Engineer: A tryptophan lies among the aliphatic side chains of a helical surface on our target, a bacterial nucleotidyltransferase.

The target sequence is: MDAVHKVRSYTAGLAKAAFIQDDKTFDAVVRNLEIIGEAAKSVPDSIRAKAPGVEWKKIAGLRDILIHEYFGIDGEIVWDIVQHKLPSLETAVQRLLRELE

The starting minibinder, 71 residues long, is: SNSAKIKEEASELAEEKEARLKKKIEEGDDEKAETKYYIVKLIRALIGYAGLFDGGQEEALERYKKLLERI

Computed backbone of the complex, before any changes:
């Protein structure tokens, strides 16, 4: 029996509930997504061109997306960002490392 | 926790690498220094996020530390 599959299922449900019920955890997640966006925004076009399969504009725009929720950040939007944007950043790192070869 | 220790070690390494690479860019001696510099900045952001979640992120934090060692 694969314990990893059970942990992932439980963690997914718990993580979403944590966004709703724990303001400190939610704020920390939002703050780190903004940091991720700023790091991506700092990358010059010449370097972004070395990882062309990466959605640089979407990652760099994370801060702007989070500001859209001026009247309260929607937990569903934050959850979607976590699920879909973070793998893109890891892909960018791997692509850029290959350029150093 | 073990995750907190790994995060601290990875963060310190990333800060050291970033500072060294910034100097290399200014010196102009390493044509790959700029690419390495931005890789480190992206890894620092990943370490910050992974470090929010105790337990299940140790593998990711160790992977990031290993990537930094290659730079």
């Amino acid at each position: 029996m694969d314990a990893v599959h059970k942990v992932r299922s439980y963690t997914a449900g718990l993580a979403k509930a944590a966004f709703i019920q724990d303001d400190k955890t939610f704020d920390a997640v939002v703050r780190n997504l903004e940091i991720i966006g700023e790091a991506a925004k700092s990358v010059p076009d010449s370097i972004r061109a070395k990882a062309p399969g990466v959605e640089w504009k979407k990652i760099a725009g994370l801060r702007d997306i989070l500001i859209h929720e001026y009247f309260g950040i929607d937990g569903e939007i934050v959850w979607d960002i976590v699920q879909h944007k973070l793998p893109s950043l890891e892909t960018a790192v791997q692509r850029l490392l290959r350029e150093l070869e | 926790s073990n995750s907190a220790k790994i995060k601290e070690e990875a963060s310190e390494l990333a800060e050291e690498k970033e500072a060294r690479l910034k100097k290399k860019i200014e010196e102009g001696d390493d044509e790959k220094a700029e690419t390495k510099y931005y890789i480190v900045k992206l890894i620092r952001a990943l370490i910050g996020y992974a470090g929010l979640f105790d337990g299940g992120q140790e593998e990711a934090l160790e992977r990031y530390k290993k990537l930094l060692e290659r730079i």

How do they meet?

Analyst: The binder's helix 2 runs across that surface, past the tryptophan, target W56, while helix 3 reaches target E90 and L97. All structures and outcomes here are computed predictions, not measurements.

Engineer: On binder helix 2, E34 touches target I47, K36 touches target L100, and G48 grazes target N32. If E34W+K36D+G48A were the only difference, would binding remain the same?

Analyst: No, predicted binding would fall sharply. W34 and D36 find no lasting partner, A48 still only grazes, and binder K32 loses target L100. Weakening this end of the interface probably matters, though the edits cannot be separated.

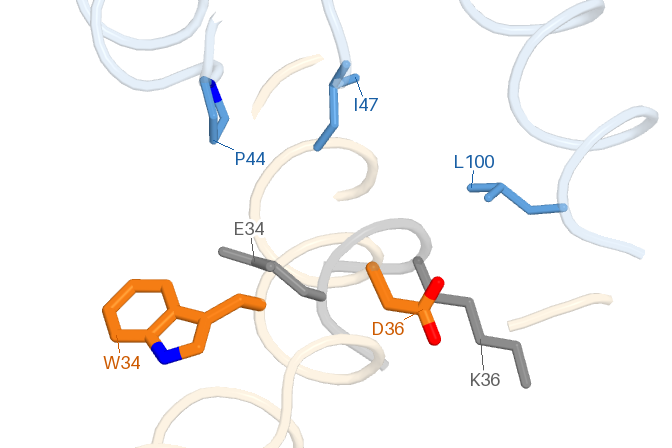
E34W+K36D near target P44, I47 and L100, with old side chains gray, new ones orange and target residues blue. Throughout, dashed lines are the polar contacts of just the one model drawn; the text counts only contacts that most of the models share.

Engineer: Binder Y49, on helix 2, lies against target V29, N32, I36, V82 and L86. Could Y49Q cost the binder some grip?

Analyst: No, the predicted grip tightens, and this mutant becomes the parent sequence, the base for further edits. Glutamine keeps target V29, N32 and I36. The binder's G48 backbone now hydrogen-bonds to N32, and its F53 reaches target F19 and W79. Removing the bulky ring may let these neighbors settle.

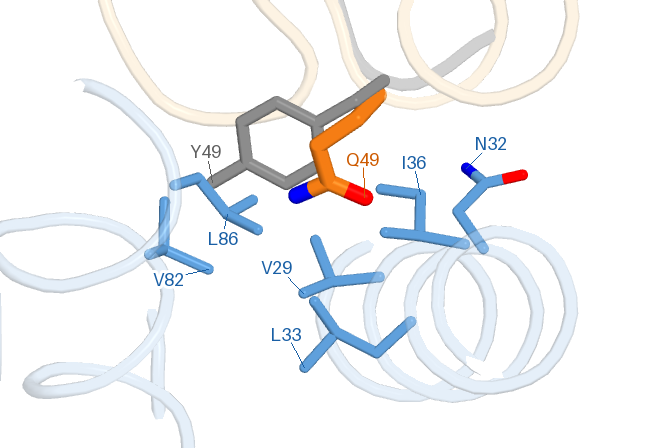
Y49Q among target V29, N32, I36, V82 and L86.

Engineer: Binder I43 and L46 on helix 2 touch target V93 and E90 respectively, and L67 on helix 3 touches target Q94 and L97. Does I43E+L46H+L67F render the binder less effective?

Analyst: Yes, far less effective in the prediction. H46 hydrogen-bonds to target E90, but F67 keeps only L97, and E43 remains against V93. Placing a charge on that hydrophobic side chain is a plausible cost.

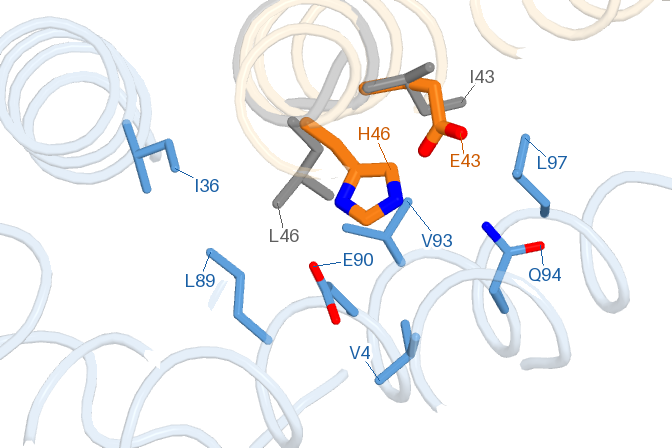
I43E+L46H beside target L89, E90 and V93.

Engineer: If L67F alone replaced that leucine against target Q94 and L97, would binding remain the same?

Analyst: Yes, predicted binding would be about the same, so the parent sequence stays. Phenylalanine keeps both contacts and adds target V93. This suggests the previous loss involves I43E, L46H or the combination.

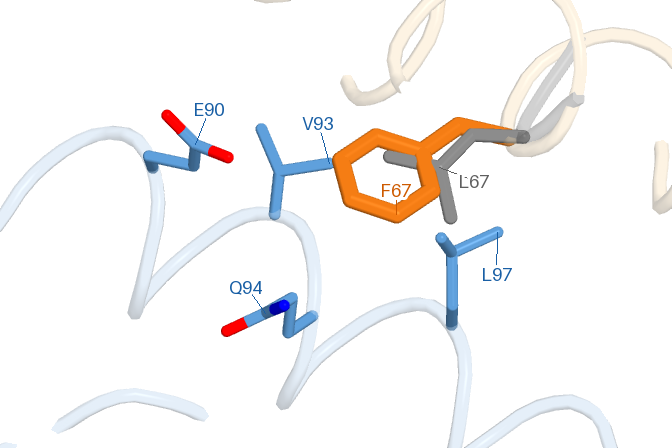
L67F beside target V93, Q94 and L97.

Engineer: Binder L42, midway along helix 2, nestles among target A39, A40, V43, W56, L89 and V93. Could L42M cost some grip?

Analyst: Yes, the modelled grip loosens. Methionine retains W56, L89 and V93 but loses A39, A40 and V43. Leucine's forked tip seems to fill both sides of the pocket better than an unbranched chain.

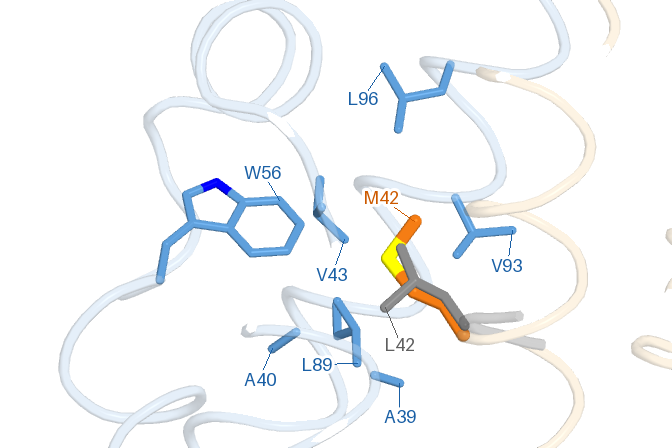
L42M among target A39, A40, V43, W56, L89 and V93.

Engineer: Binder Y38 on helix 2 covers target S42, V43, P44 and I47, and binder I43 meets target V93. In the binder's following loop, F53 touches target F19, V29, W79 and V82. Does Y38L+I43F+F53Y make binding less effective?

Analyst: Yes, predicted binding is far weaker. The mutant cannot be placed reliably, so no contacts explain the loss. Removing the broad ring at 38 or crowding position 43 are only possibilities.

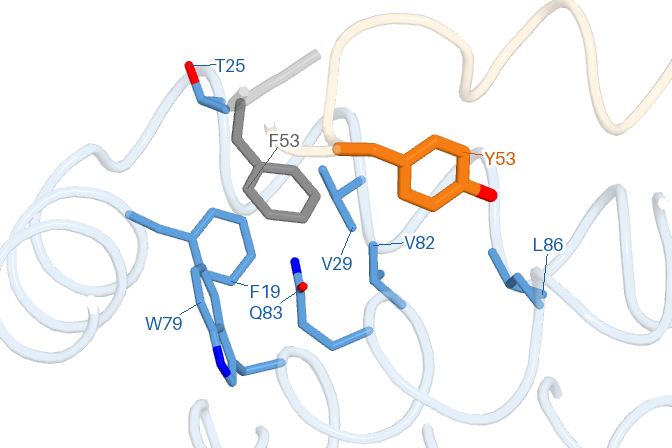
F53Y, with the mutant laid onto the parent sequence's pose, near target F19, V29, W79 and V82.

Engineer: Binder K32 on helix 2 touches target L100 and hydrogen-bonds to its backbone. Binder L42 fills the tryptophan pocket, and Q49 meets target V29, N32 and I36. With K32W+L42Y+Q49W, would binding remain the same?

Analyst: No, it is expected to decrease greatly, and no dependable bound arrangement emerges. Three large aromatics may keep the helix from seating, but none can be singled out.

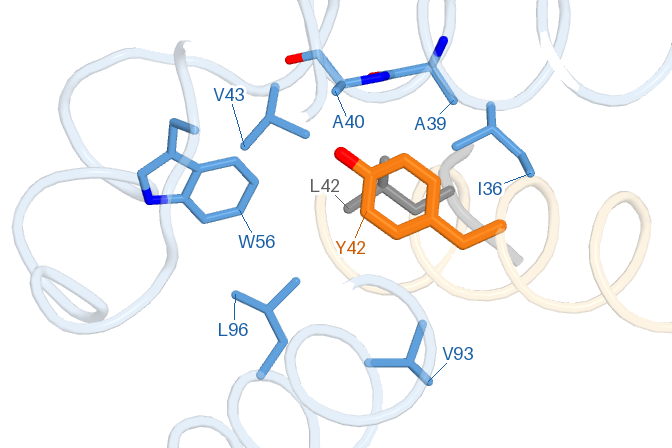
L42Y with target A39, A40, V43, W56 and V93.

Engineer: Binder L46 rests only on target E90. Could L46M cost some grip?

Analyst: No, the predicted grip stays about as before, and the parent sequence is unchanged. The longer methionine also reaches target I36, L89 and V93, while binder Q49 trades its I36 contact for a hydrogen bond to target N32. Extra contacts need not bring a gain.

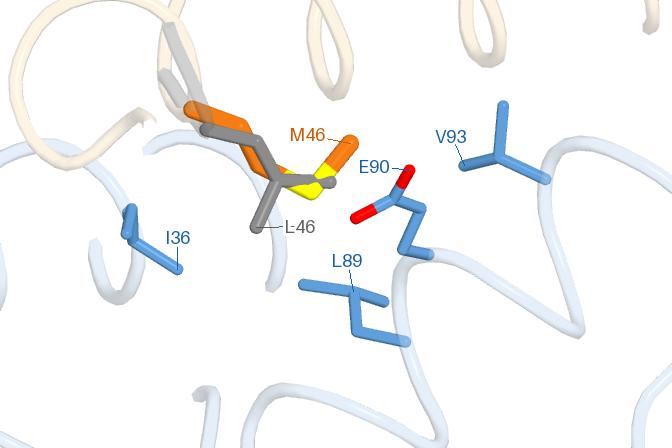
L46M among target I36, L89, E90 and V93.

Engineer: Does F53M, replacing the loop ring against target F19, V29, W79 and V82, render the binder less effective?

Analyst: No, it is predicted to be about equally effective, and the edit is not kept. Methionine retains only V82, so the ring's other contacts probably contribute little.

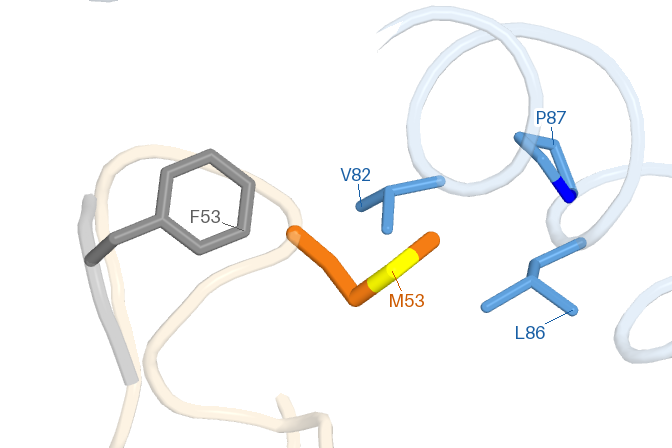
F53M, with the old binder laid onto the new pose, near target V82, L86 and P87.

Engineer: On binder helix 2, I39 touches target L96 and L97, and K41 brushes target A39 and S42. On helix 3, Y64 hydrogen-bonds to target E90. Would I39M+K41R+Y64Q leave binding the same?

Analyst: Yes, computed binding is roughly unchanged, and the parent sequence stands. M39 adds target V93 and R41 hydrogen-bonds to target S42, but Q64 touches E90 without bonding, and binder G48 loses its bond to target N32. Gains and losses may cancel.

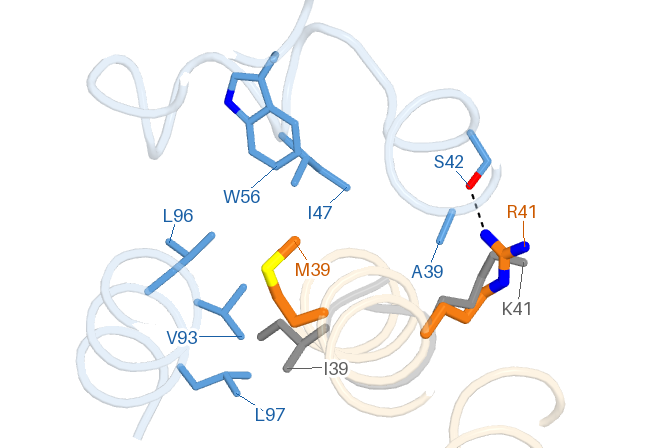
I39M+K41R near target A39, S42, V93, L96 and L97.

Engineer: Binder I39 meets target L96 and L97, L52 at the end of helix 2 meets target A28 and V29, and terminal I71 meets target L97. Could I39V+L52H+I71W cost some grip?

Analyst: Yes, the predicted grip loosens. V39 keeps its partners, H52 gives up target A28 but hydrogen-bonds to N32, and W71 bonds to target L97's backbone and reaches L100 and E101. Losses elsewhere may outweigh these gains: binder R63's salt bridge to target E90 and binder K32's hydrogen bond both disappear.

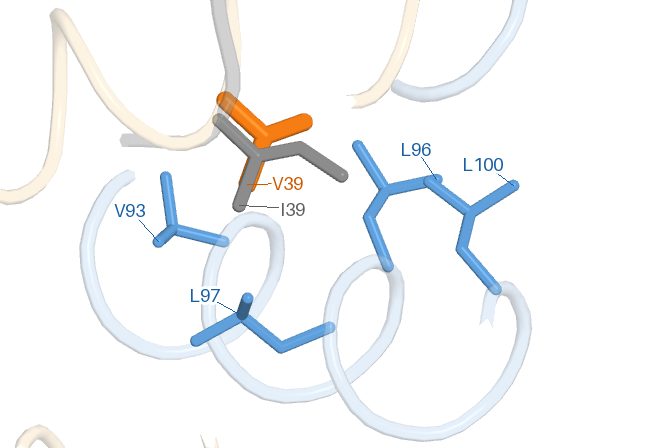
I39V beside target V93, L96, L97 and L100.

Engineer: Binder L46 touches target E90, Q49 touches target V29, N32 and I36, and L52 touches target A28 and V29. Does L46M+Q49L+L52S make the binder less effective?

Analyst: No, it is predicted to be more effective, and becomes the parent sequence. M46 adds target L89 and V93, L49 adds target L33 and L86, and S52 keeps its neighbors while hydrogen-bonding to target N32. Since L46M alone is neutral, the gain plausibly involves compact hydrophobic packing at 49, a small polar group at 52, or both.

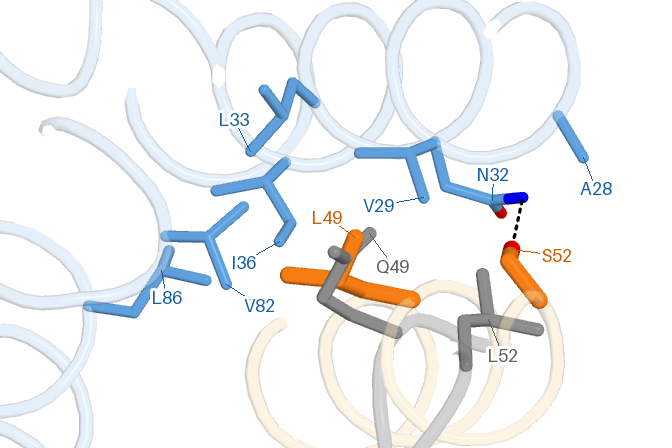
Q49L+L52S near target A28, V29, N32, L33, I36 and L86.

Engineer: Binder K32 holds target L100, Y38 covers the patch around target P44, and A45 on helix 2 faces target I35 and I36. With K32V+Y38S+A45F, would binding remain the same?

Analyst: No, predicted binding would drop steeply. V32 and S38 hardly reach their former partners, while F45 meets target L33, I36 and L89, and binder L49 loses I36. Lost coverage and added bulk could both contribute.

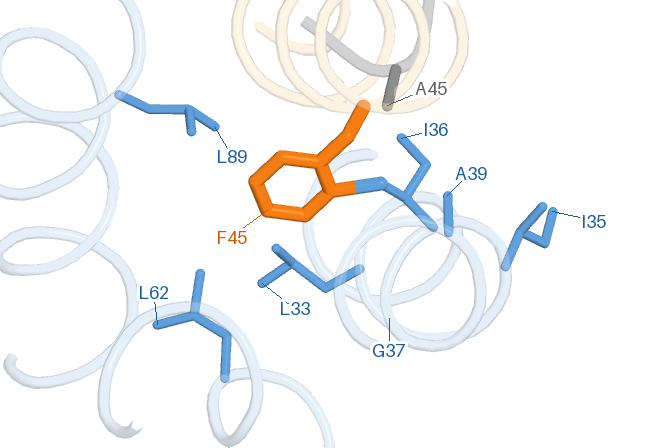
A45F among target L33, I35, I36 and L89.

Engineer: Binder T35 on helix 2 hydrogen-bonds to target K50 and touches L100. Binder A33 nearby and E59 on helix 3 have no stable target contact. Could A33V+T35I+E59D cost some grip?

Analyst: No, the modelled grip tightens, making this the parent sequence. Binder I35 lies against target I47, K50 and L100, and binder E31 forms a salt bridge with K50. V33 and D59 still lack target partners, so better hydrophobic packing at 35 is the likeliest explanation, although no mutant isolates it.

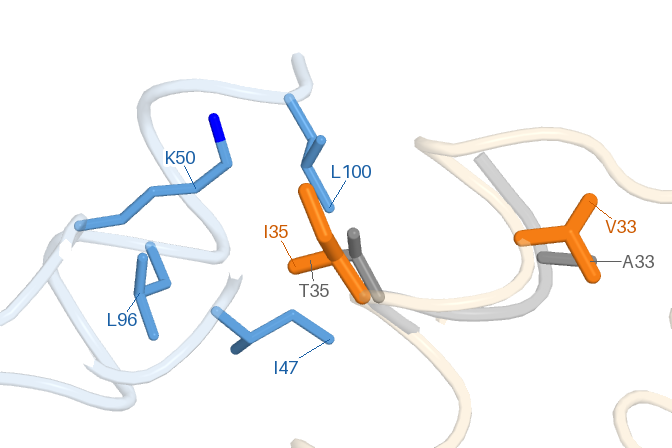
A33V+T35I with target I47, K50, L96 and L100.

Engineer: Binder I39 touches target L96 and L97, A45 touches target I35 and I36, and S52 hydrogen-bonds to target N32 and A28's backbone. Does I39M+A45F+S52L render the binder less effective?

Analyst: Yes, much less effective by prediction. The binder shifts, with F45 reaching target I59, L62, L86 and L89. M39 adds target V93, but L52 keeps only target V29, losing serine's bonds. The ring may be levering the helix out of position.

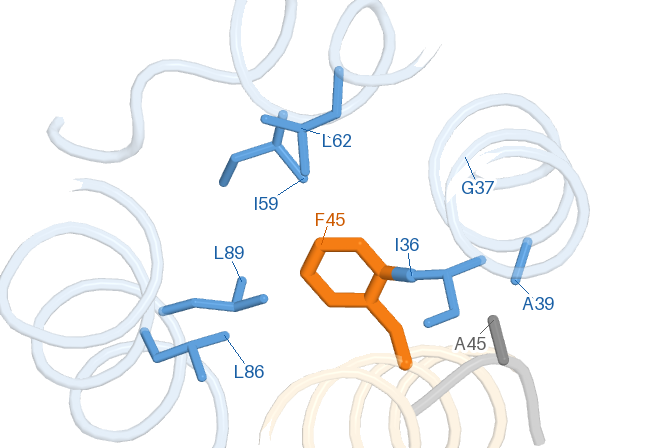
A45F among target I36, I59, L62, L86 and L89.

Engineer: Binder Y38 covers the target's P44 patch, A45 faces target I35 and I36, and L49 meets target V29, N32, L33 and I36. Would binding stay the same with Y38G+A45F+L49H?

Analyst: No, it is predicted to fall drastically, leaving no trustworthy placement to interpret. Glycine removes a broad contact and tends to destabilize helices, while rings at 45 and 49 might crowd the interface.

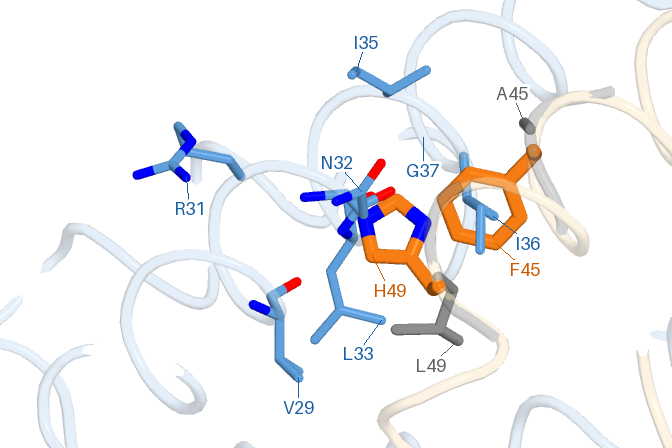
A45F+L49H, with the mutant laid onto the parent sequence's pose, near target V29, N32, L33, I35 and I36.

Engineer: On binder helix 2, E31 pairs with target K50, I35 meets target I47, K50 and L100, and S52 bonds to target A28 and N32. Could E31Y+I35H+S52L cost some grip?

Analyst: Yes, the predicted grip loosens greatly. Y31 has no steady partner, H35 keeps its neighbors and adds target L96, and L52 touches target A28, V29 and N32 without bonding. Binder G48 also loses its bond. Missing polar links, and a more polar ring in a hydrophobic patch, may explain it.

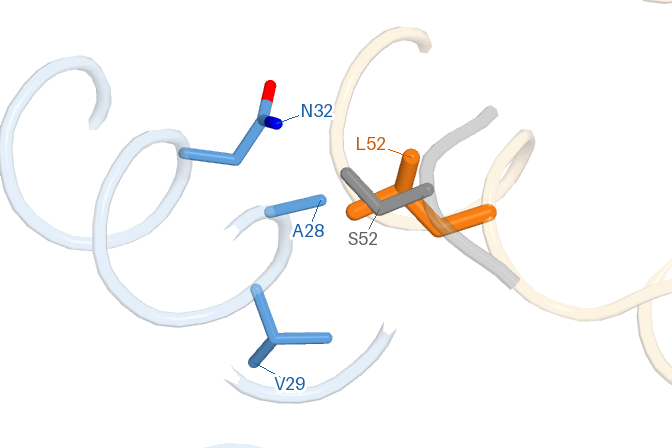
S52L beside target A28, V29 and N32.

Engineer: Binder K32 touches target L100, binder I35 meets target I47, K50 and L100, and binder L42 fills the tryptophan pocket. Does K32Y+I35W+L42I make binding less effective?

Analyst: Yes, computed binding is far weaker. Y32 loses contact, W35 trades target K50 for L96 and L97, and binder E31's salt bridge disappears. I42 gains target I36 but loses V43, W56 and V93. Isoleucine branches nearer the backbone and may underfill the pocket, while tryptophan may be oversized at 35.

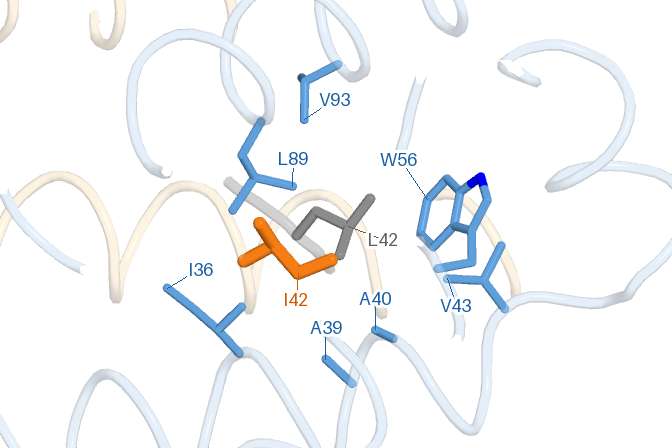
L42I among target I36, A39, A40, V43, W56, L89 and V93.

Engineer: Which design comes out best overall?

Analyst: The one carrying A33V+T35I+L46M+Y49L+L52S+E59D, which has a confidently modelled interface and is predicted to bind far better than the start.

Its sequence is: SNSAKIKEEASELAEEKEARLKKKIEEGDDEKVEIKYYIVKLIRAMIGLAGSFDGGQEDALERYKKLLERI

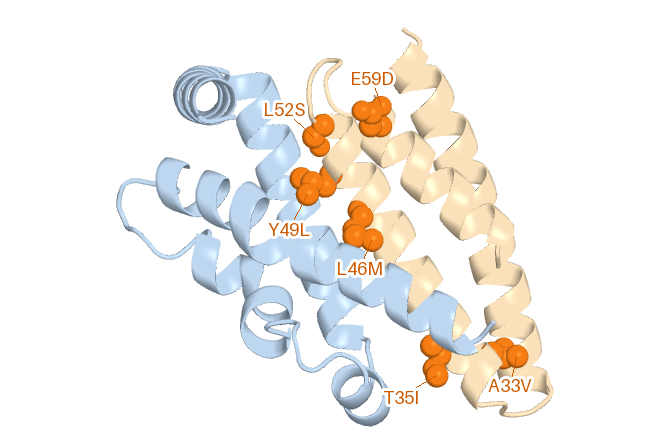
The whole final complex, with the target pale blue, the binder pale orange and side chains that differ from the start as orange spheres.

Engineer: What does this target want from a binder?

Analyst: The predictions favor a helix with a closely fitted hydrophobic face. Binder L42 sits against target W56, where even methionine does worse. Around it, they favor isoleucine at binder positions 35, 39 and 43, tyrosine at 38, small alanine at 45 and a nonaromatic residue such as leucine at 49. Polar links frame that face: binder E31 to target K50, binder S52 and the G48 backbone to target N32, and binder R63 and Y64 to target E90. Positions 46, 53 and 67 tolerate the hydrophobic swaps tried singly.

They disfavor rings at 35, 42, 45 and 49, a charge at 43, shrinking Y38 and stripping away the polar links. Most of those warnings come from combined edits, so the evidence is most direct at 42 and 49.